# Fitting a nanobody to the helices of a DUF721 protein

The surface this nanobody covered was a mostly helical patch on a DUF721 domain-containing protein from Flavobacteriales, where aromatic and aliphatic side chains lay among charged ones. All structures and binding outcomes here were computed, not measured.

Target sequence: MYRKKYEKRTSNQQSLSELIDFIFKQAGKEELMLEVKAEIAWRKLMGTFLEQWTDKMEVKKGVIYLKINSPAMRNEIIYAKSKIIENINEELDKDYIYDLKIY

Starting nanobody: ELQLVESGGGLVQAGGSLTVSCAASGRTISIFTLGWSRQAPGKERELVAVINSFGIINYADTVKGRFTISRDNAKNTLYLQMNSLKPEDTAMYYCAAEDVDDPGVLYWGQGTQVTVSG

This is the structural model for those sequences.
């Protein structure tokens, strides 16, 4: 919760990101862009250590779909669902993800 | 630069308990995914416990129910409480950290030896 307020990017970094976003919107691929960015945000949140218990992760139309091969980890994620969604959307700077489903 | 120093290792009898600690310096651990790995002689290093920056915890099957990972962000310290220790838990225990903003870059401590006799 502190990390969002600590970090600012230079104006050049923000301008390049905005140009990339504009290009995707011009190509009519805004949904694909958001899905890819959400996948990147998820990987940052989980890190490489937890990937060994994640069989599948996919983002489609604002929903994160997960297959977790650890019952304990699955329960942890379910309990923290709203907070995980909030952190991913903060990373996206957009309220895009609205649900998280674990199979 | 993040530096990790393990402590608390030692000799303990089978069935006993021991807590190992990992003191971090140079950076705060709150933004890191943290873990404990161990390596016994002649074996590959095994990740036994993980806690990410968000608080998601998991364990290797070999230690589940016996080991508890925790962290104290105020003390910048990671812990591993080990209960019901077995001779096969004998290993060098290493603290590990991964920066959320730089995935794949790992920091390791030098390790602390845990020896379980009996």
């Amino acid at each position: 919760m502190y990390r969002k307020k600590y970090e600012k990017r230079t104006s050049n970094q923000q301008s390049l990101s905005e140009l990339i976003d504009f290009i995707f919107k011009q190509a009519g691929k805004e949904e694909l862009m958001l899905e890819v960015k959400a996948e990147i945000a998820w990987r940052k949140l989980m890190g490489t250590f937890l990937e060994q218990w994640t069989d599948k992760m996919e983002v489609k139309k604002g929903v994160i779909y997960l297959k977790i091969n650890s019952p304990a980890m699955r329960n942890e994620i379910i309990y923290a669902k709203s907070k995980i969604i909030e952190n991913i959307n903060e990373e996206l700077d957009k309220d895009y993800i609205y649900d998280l489903k674990i199979y | 630069e993040l530096q990790l120093v393990e402590s608390g290792g030692g000799l303990v009898q089978a069935g006993g308990s021991l807590t190992v600690s990992c003191a971090a310096s140079g950076r705060t651990i709150s933004i890191f995914t943290l873990g404990w790995s161990r390596q016994a002689p002649g074996k590959e290093r095994e990740l036994v416990a993980v806690i990410n920056s968000f608080g998601i915890i998991n364990y290797a099957d070999t230690v589940k129910g016996r080991f508890t990972i925790s962290r104290d962000n105020a003390k910048n310290t990671l812990y591993l409480q080990m209960n019901s220790l077995k001779p096969e838990d004998t290993a060098m225990y290493y603290c590990a950290a991964e920066d959320v903003d730089d995935p794949g870059v790992l920091y390791w401590g030098q390790g602390t030896q845990v020896t379980v006799s009996g």

Each mutant was built on and compared with the working design, meaning the best one so far. Its substitutions were carried forward only if it ranked higher.

## 1. L106→V

Per the model, L106→V probably raised affinity for the target. This CDR3 position rested against target F49 before and after, and binder E98 now reached that ring too. The shorter side chain may have let the loop settle around it. Valine was kept.

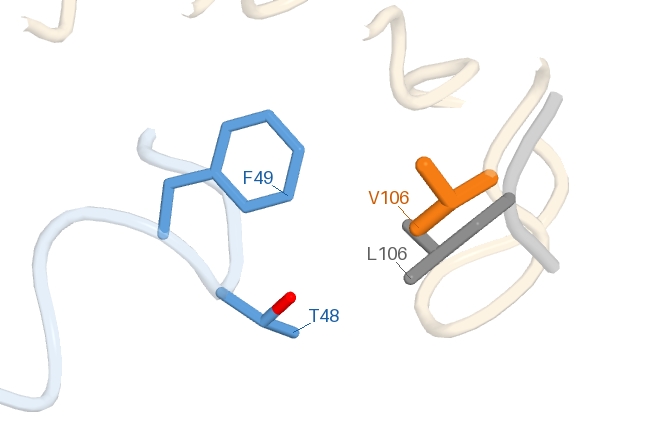
L106→V beside target T48 and F49, with the old side chain gray, the new one orange and target residues blue. In every panel, a dashed line is a polar contact in that particular model; the text follows the consensus of the predictions, so the two can differ.

## 2. I56→W

I56→W seemed to help predicted binding greatly. In CDR2, isoleucine had touched target M46, L50, E76 and I77. Tryptophan held those contacts and extended to A80 and I84, probably burying more hydrophobic surface, although neighbouring contacts also rearranged. It joined the working design.

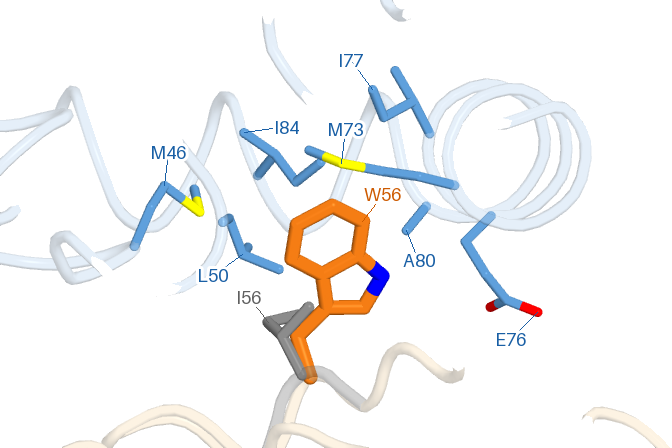
I56→W among target M46, L50, E76, I77, A80 and I84, with the old binder laid onto the new pose.

## 3. I57→T

I57→T left the nanobody a much weaker predicted binder. This CDR2 isoleucine had only grazed target E76, and the mutant could not be placed reliably. So slight a contact did not explain the drop.

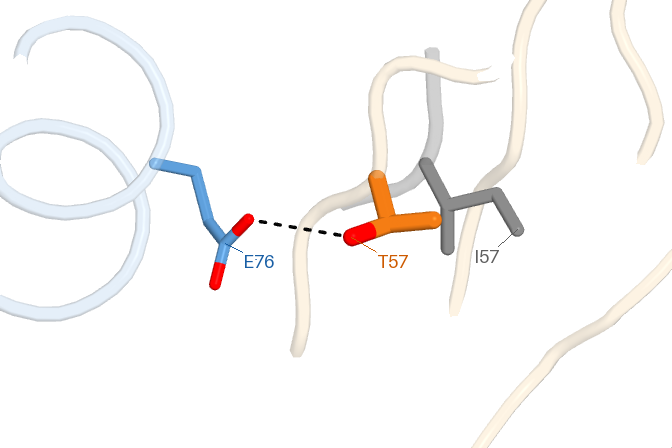
I57→T near target E76.

## 4. N58→A

Carrying N58→A, the nanobody fell far below the working design in modelled binding. The CDR2 asparagine had lain against target L50 and E76, whereas alanine met W53 and E76. Binder W56 also traded target A80 for M73, suggesting that the tryptophan sat differently.

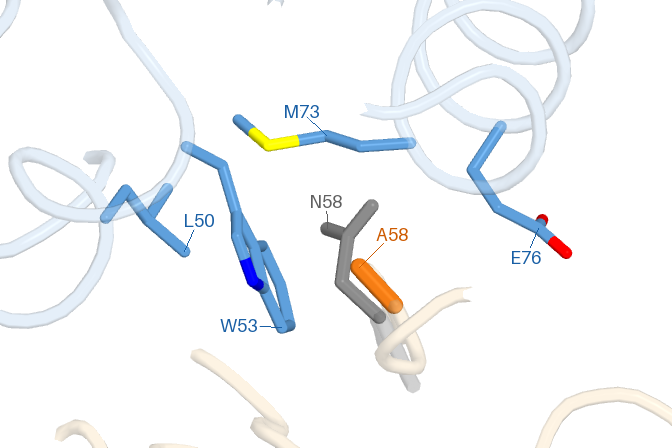
N58→A with target L50, W53, M73 and E76.

## 5. E98→G + G104→W

The E98→G + G104→W mutant was predicted to be far less able to bind, and its pose was uncertain. In CDR3, E98 had touched target G47, T48 and F49 and hydrogen-bonded to the backbone and side chain of T48, while G104 had skimmed R43 and T48. Lost hydrogen bonds, added bulk or both could have been responsible.

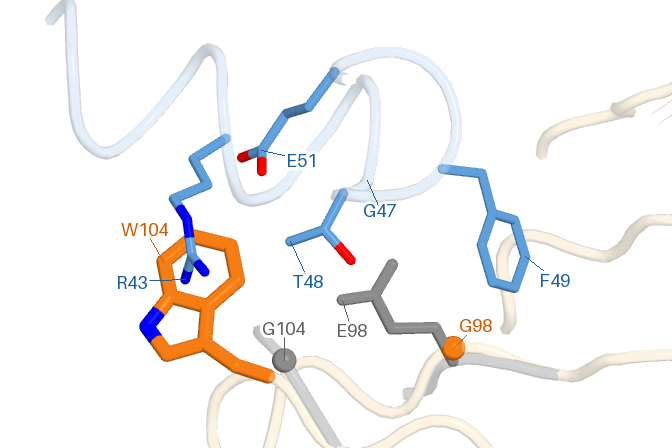
E98→G + G104→W laid onto the earlier pose, near target R43, G47, T48 and F49.

## 6. I57→T + N58→A

Against the working design, I57→T + N58→A was computed to be far worse. Threonine still only brushed target E76, position 58 lost target L50, and framework L47 lost target Q52. Pairing these substitutions rescued neither here.

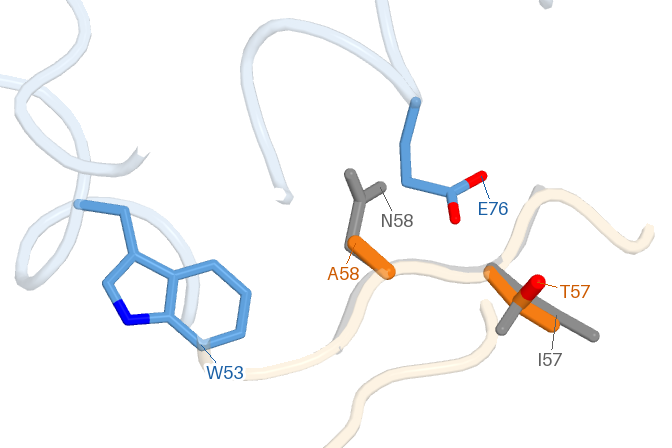
I57→T + N58→A near target W53 and E76, with the old binder laid onto the new pose.

## 7. S53→I

According to the model, S53→I probably lowered affinity. The CDR2 serine had lightly touched target L45, but isoleucine found no lasting partner. Next door, binder F54 lost target M46 and K83, so the branched side chain may have disturbed the loop.

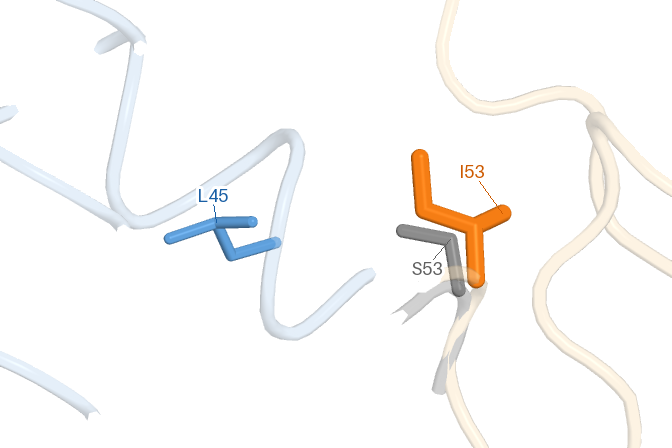
S53→I beside target L45.

## 8. I31→N + I57→T

I31→N + I57→T appeared to hurt predicted binding badly. Position 31, in CDR1, made no steady target contact in either form, and position 57 stayed at the fringe of target E76. Binder N58 moved from target E76 to W53. The result echoed that of I57→T alone.

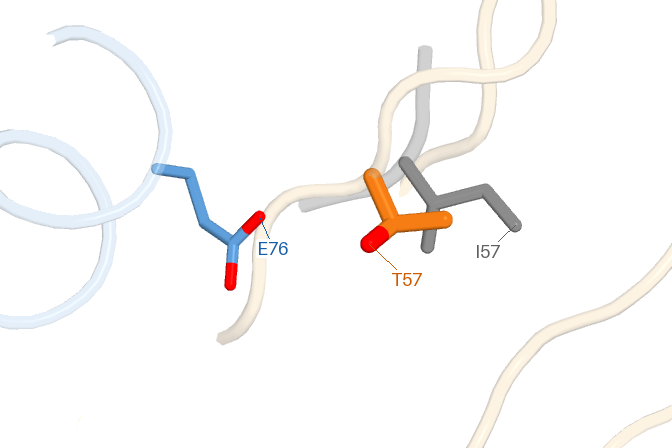
The I57→T substitution beside target E76.

## 9. W56→I + E98→R

W56→I + E98→R made for a far weaker binder in the prediction, with no dependable pose. It removed the ring that had reached target A80 and I84, along with the carboxylate bonded to T48. Arginine, long and positive, was probably a poor stand-in for that hydrogen-bond acceptor, though its effect was not isolated.

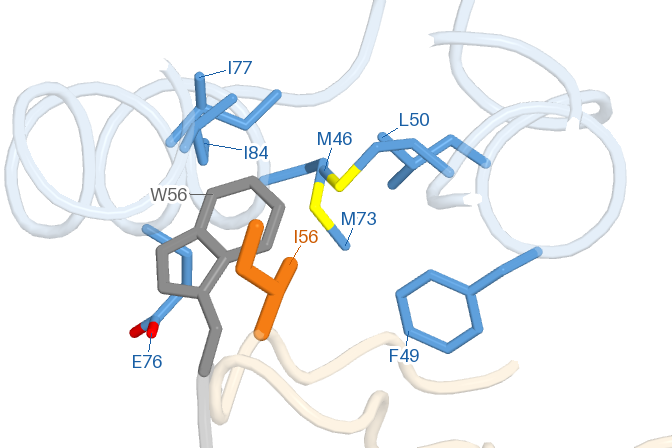
The W56→I substitution among target M46, L50, E76, I77 and I84.

## 10. W56→I + I57→T + N58→A + E98→R

With W56→I + I57→T + N58→A + E98→R, modelled binding trailed the working design by a wide margin. The CDR2 stretch facing target L50 and E76 changed together with the CDR3 link to T48. No trustworthy pose emerged to help apportion the loss.

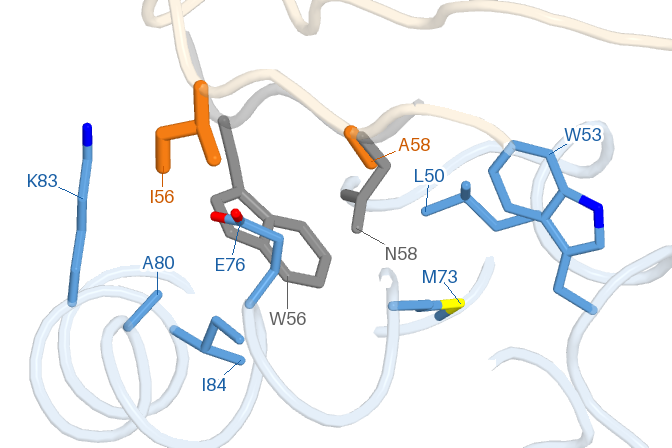
W56→I and N58→A laid onto the earlier pose, near target L50, W53, E76, A80 and I84.

## 11. Y59→F + D101→K

The Y59→F + D101→K mutant was expected to bind far less well, and its placement was unresolved. Y59, in CDR2, had made only glancing contact with target W53 and A72. D101, in CDR3, had formed a salt bridge with target K44, which lysine would plausibly repel. Losing the tyrosine hydroxyl may also have mattered.

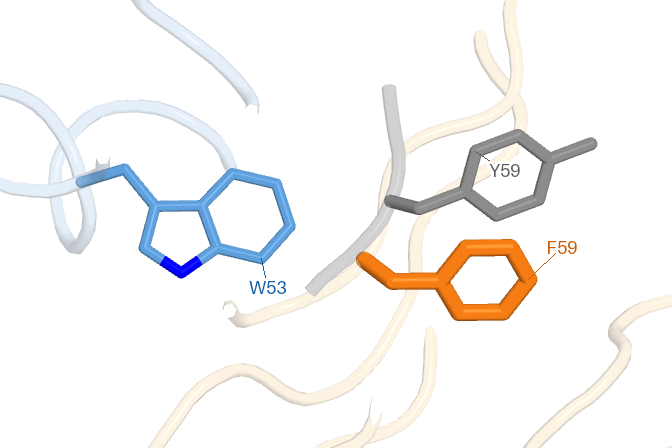
The Y59→F substitution beside target W53.

## 12. S53→I + W56→I + I57→T + N58→A

Compared with the working design, S53→I + W56→I + I57→T + N58→A came out better in predicted binding. T57 now hydrogen-bonded to target E76 through both backbone and side chain, and A58 rested on target W53. I56 gave up target A80 and I84, while I53 only grazed L45. Binder N52 switched its hydrogen bond from the backbone of target L45 to that of M46.

The substitutions at 53, 57 and 58 had each ranked lower beside W56. Perhaps the smaller isoleucine let the loop seat so that threonine could engage E76, but the gain belonged to the set, which was carried forward whole.

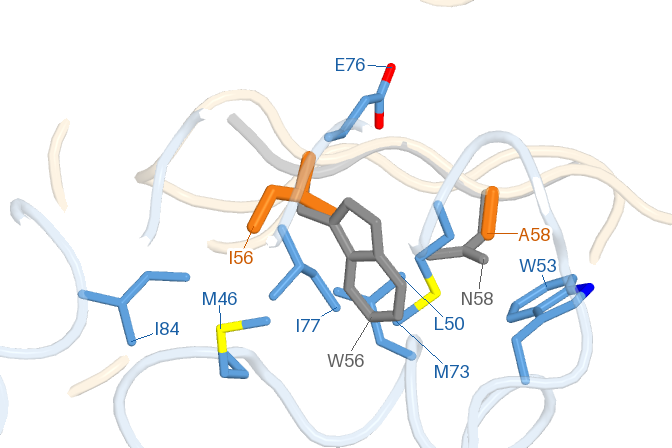
W56→I and N58→A near target M46, L50, W53, E76 and I77, with the old binder laid onto the new pose.

## 13. T57→A + D101→S

Per the model, T57→A + D101→S probably cut affinity sharply. Alanine kept the backbone hydrogen bond to target E76 but had no hydroxyl to offer it. Serine reduced the salt bridge with target K44 to a faint touch. Either polar loss could have contributed.

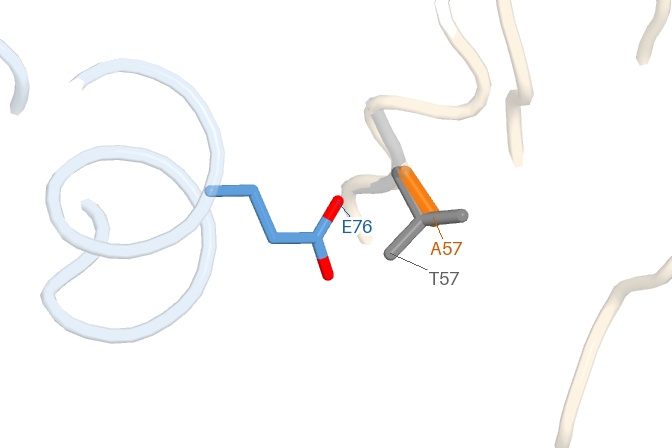
The T57→A substitution beside target E76.

## 14. I31→N + G55→I

I31→N + G55→I seemed to help computed binding. Position 31 still had no steady partner, and position 55, in CDR2, skimmed target E76 as before. The contacts did not explain the gain. Both substitutions entered the working design.

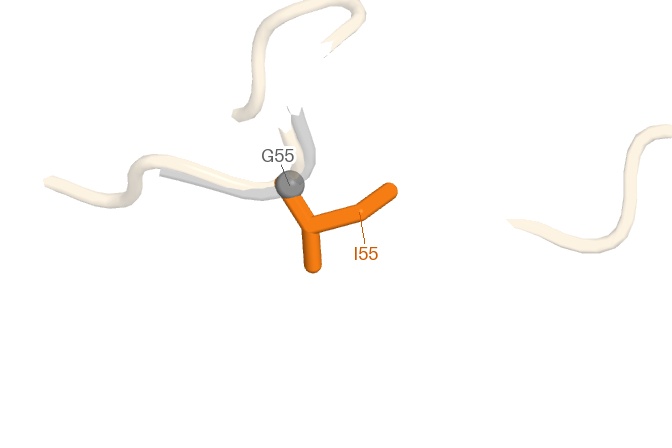
The G55→I substitution, with no target residue close enough to be drawn.

## 15. F54→P

F54→P left a much weaker predicted binder. The CDR2 phenylalanine had nestled among target L45, M46, K83, I84 and N87. Proline scarcely reached K83 and N87, and the pose shifted. Removing the ring probably vacated a hydrophobic niche, and proline may also have bent the loop.

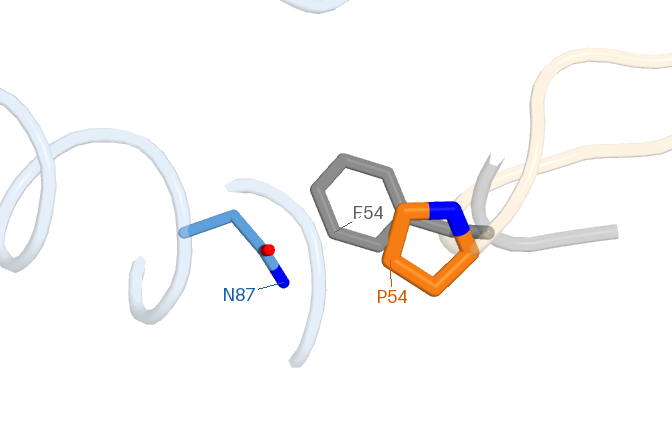
F54→P near target N87, with the old binder laid onto the new pose.

## 16. V100→P

The nanobody carrying V100→P roughly matched the working design in modelled binding. The CDR3 valine had leaned on target K44 and L45, whereas proline just brushed K44. New contacts may have compensated, including binder I53 against target L45 and a hydrogen bond from binder T33 to the backbone of target M46. Valine stayed.

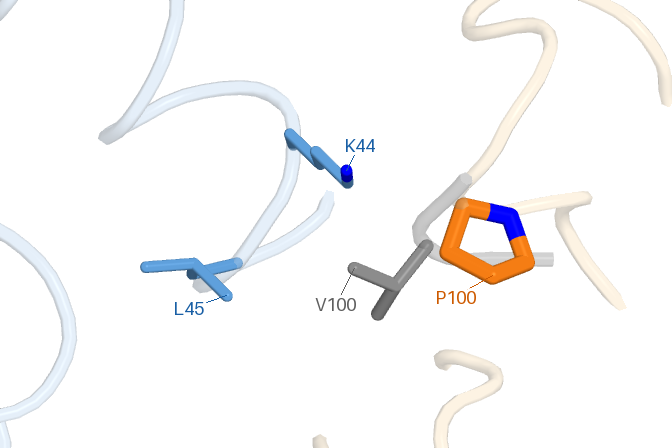
V100→P beside target K44 and L45.

## 17. T33→Y + V50→F + T57→K + D101→Y

The T33→Y + V50→F + T57→K + D101→Y mutant was predicted to be far less able to bind, and gave no reliable pose. T33 in CDR1 and V50 in CDR2 had both sat against target F49, so larger rings may have crowded it. Lysine removed the hydroxyl bonded to target E76, while D101 had been only loosely touching K44. These effects could not be separated.

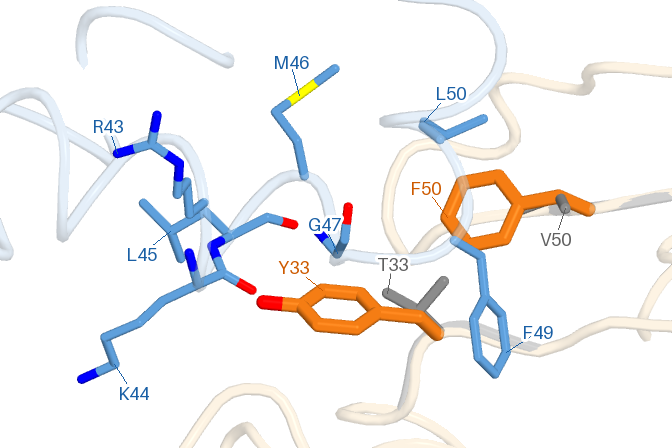
T33→Y and V50→F laid onto the earlier pose, near target M46, G47, F49 and L50.

## What this target wants from a binder

The best design was mutant 14, predicted to bind far better than the start. It carried I31→N + S53→I + G55→I + I57→T + N58→A + L106→V.

Final nanobody: ELQLVESGGGLVQAGGSLTVSCAASGRTISNFTLGWSRQAPGKERELVAVINIFIITAYADTVKGRFTISRDNAKNTLYLQMNSLKPEDTAMYYCAAEDVDDPGVVYWGQGTQVTVSG

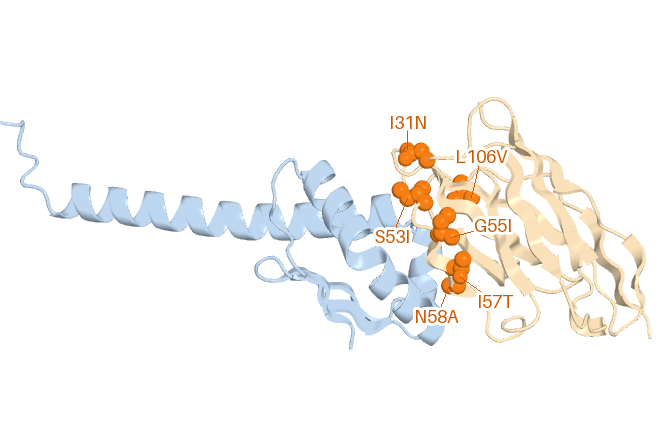
The final complex, with the target pale blue, the binder pale orange and side chains that differ from the start as orange spheres.

The predictions favored compact side chains around target F49, supplied by binder T33, V50, A96 and V106 alongside framework L47. They also favored an aromatic ring at binder 54, lodged between target L45, M46 and I84. Polar anchors came from binder E98 to target T48, from binder T57 to target E76, and from binder N52 to the target backbone.

CDR2 was best judged as a unit. Tryptophan at 56 was favored with S53, I57 and N58, but I56 with I53, T57 and A58 ranked higher still, and the partial mixtures tried beside tryptophan fared poorly.

Proline was tolerated at binder 100 but strongly disfavored at 54. On the less direct evidence of combined substitutions, the predictions also argued against replacing binder E98 or D101, and against crowding target F49 with large rings.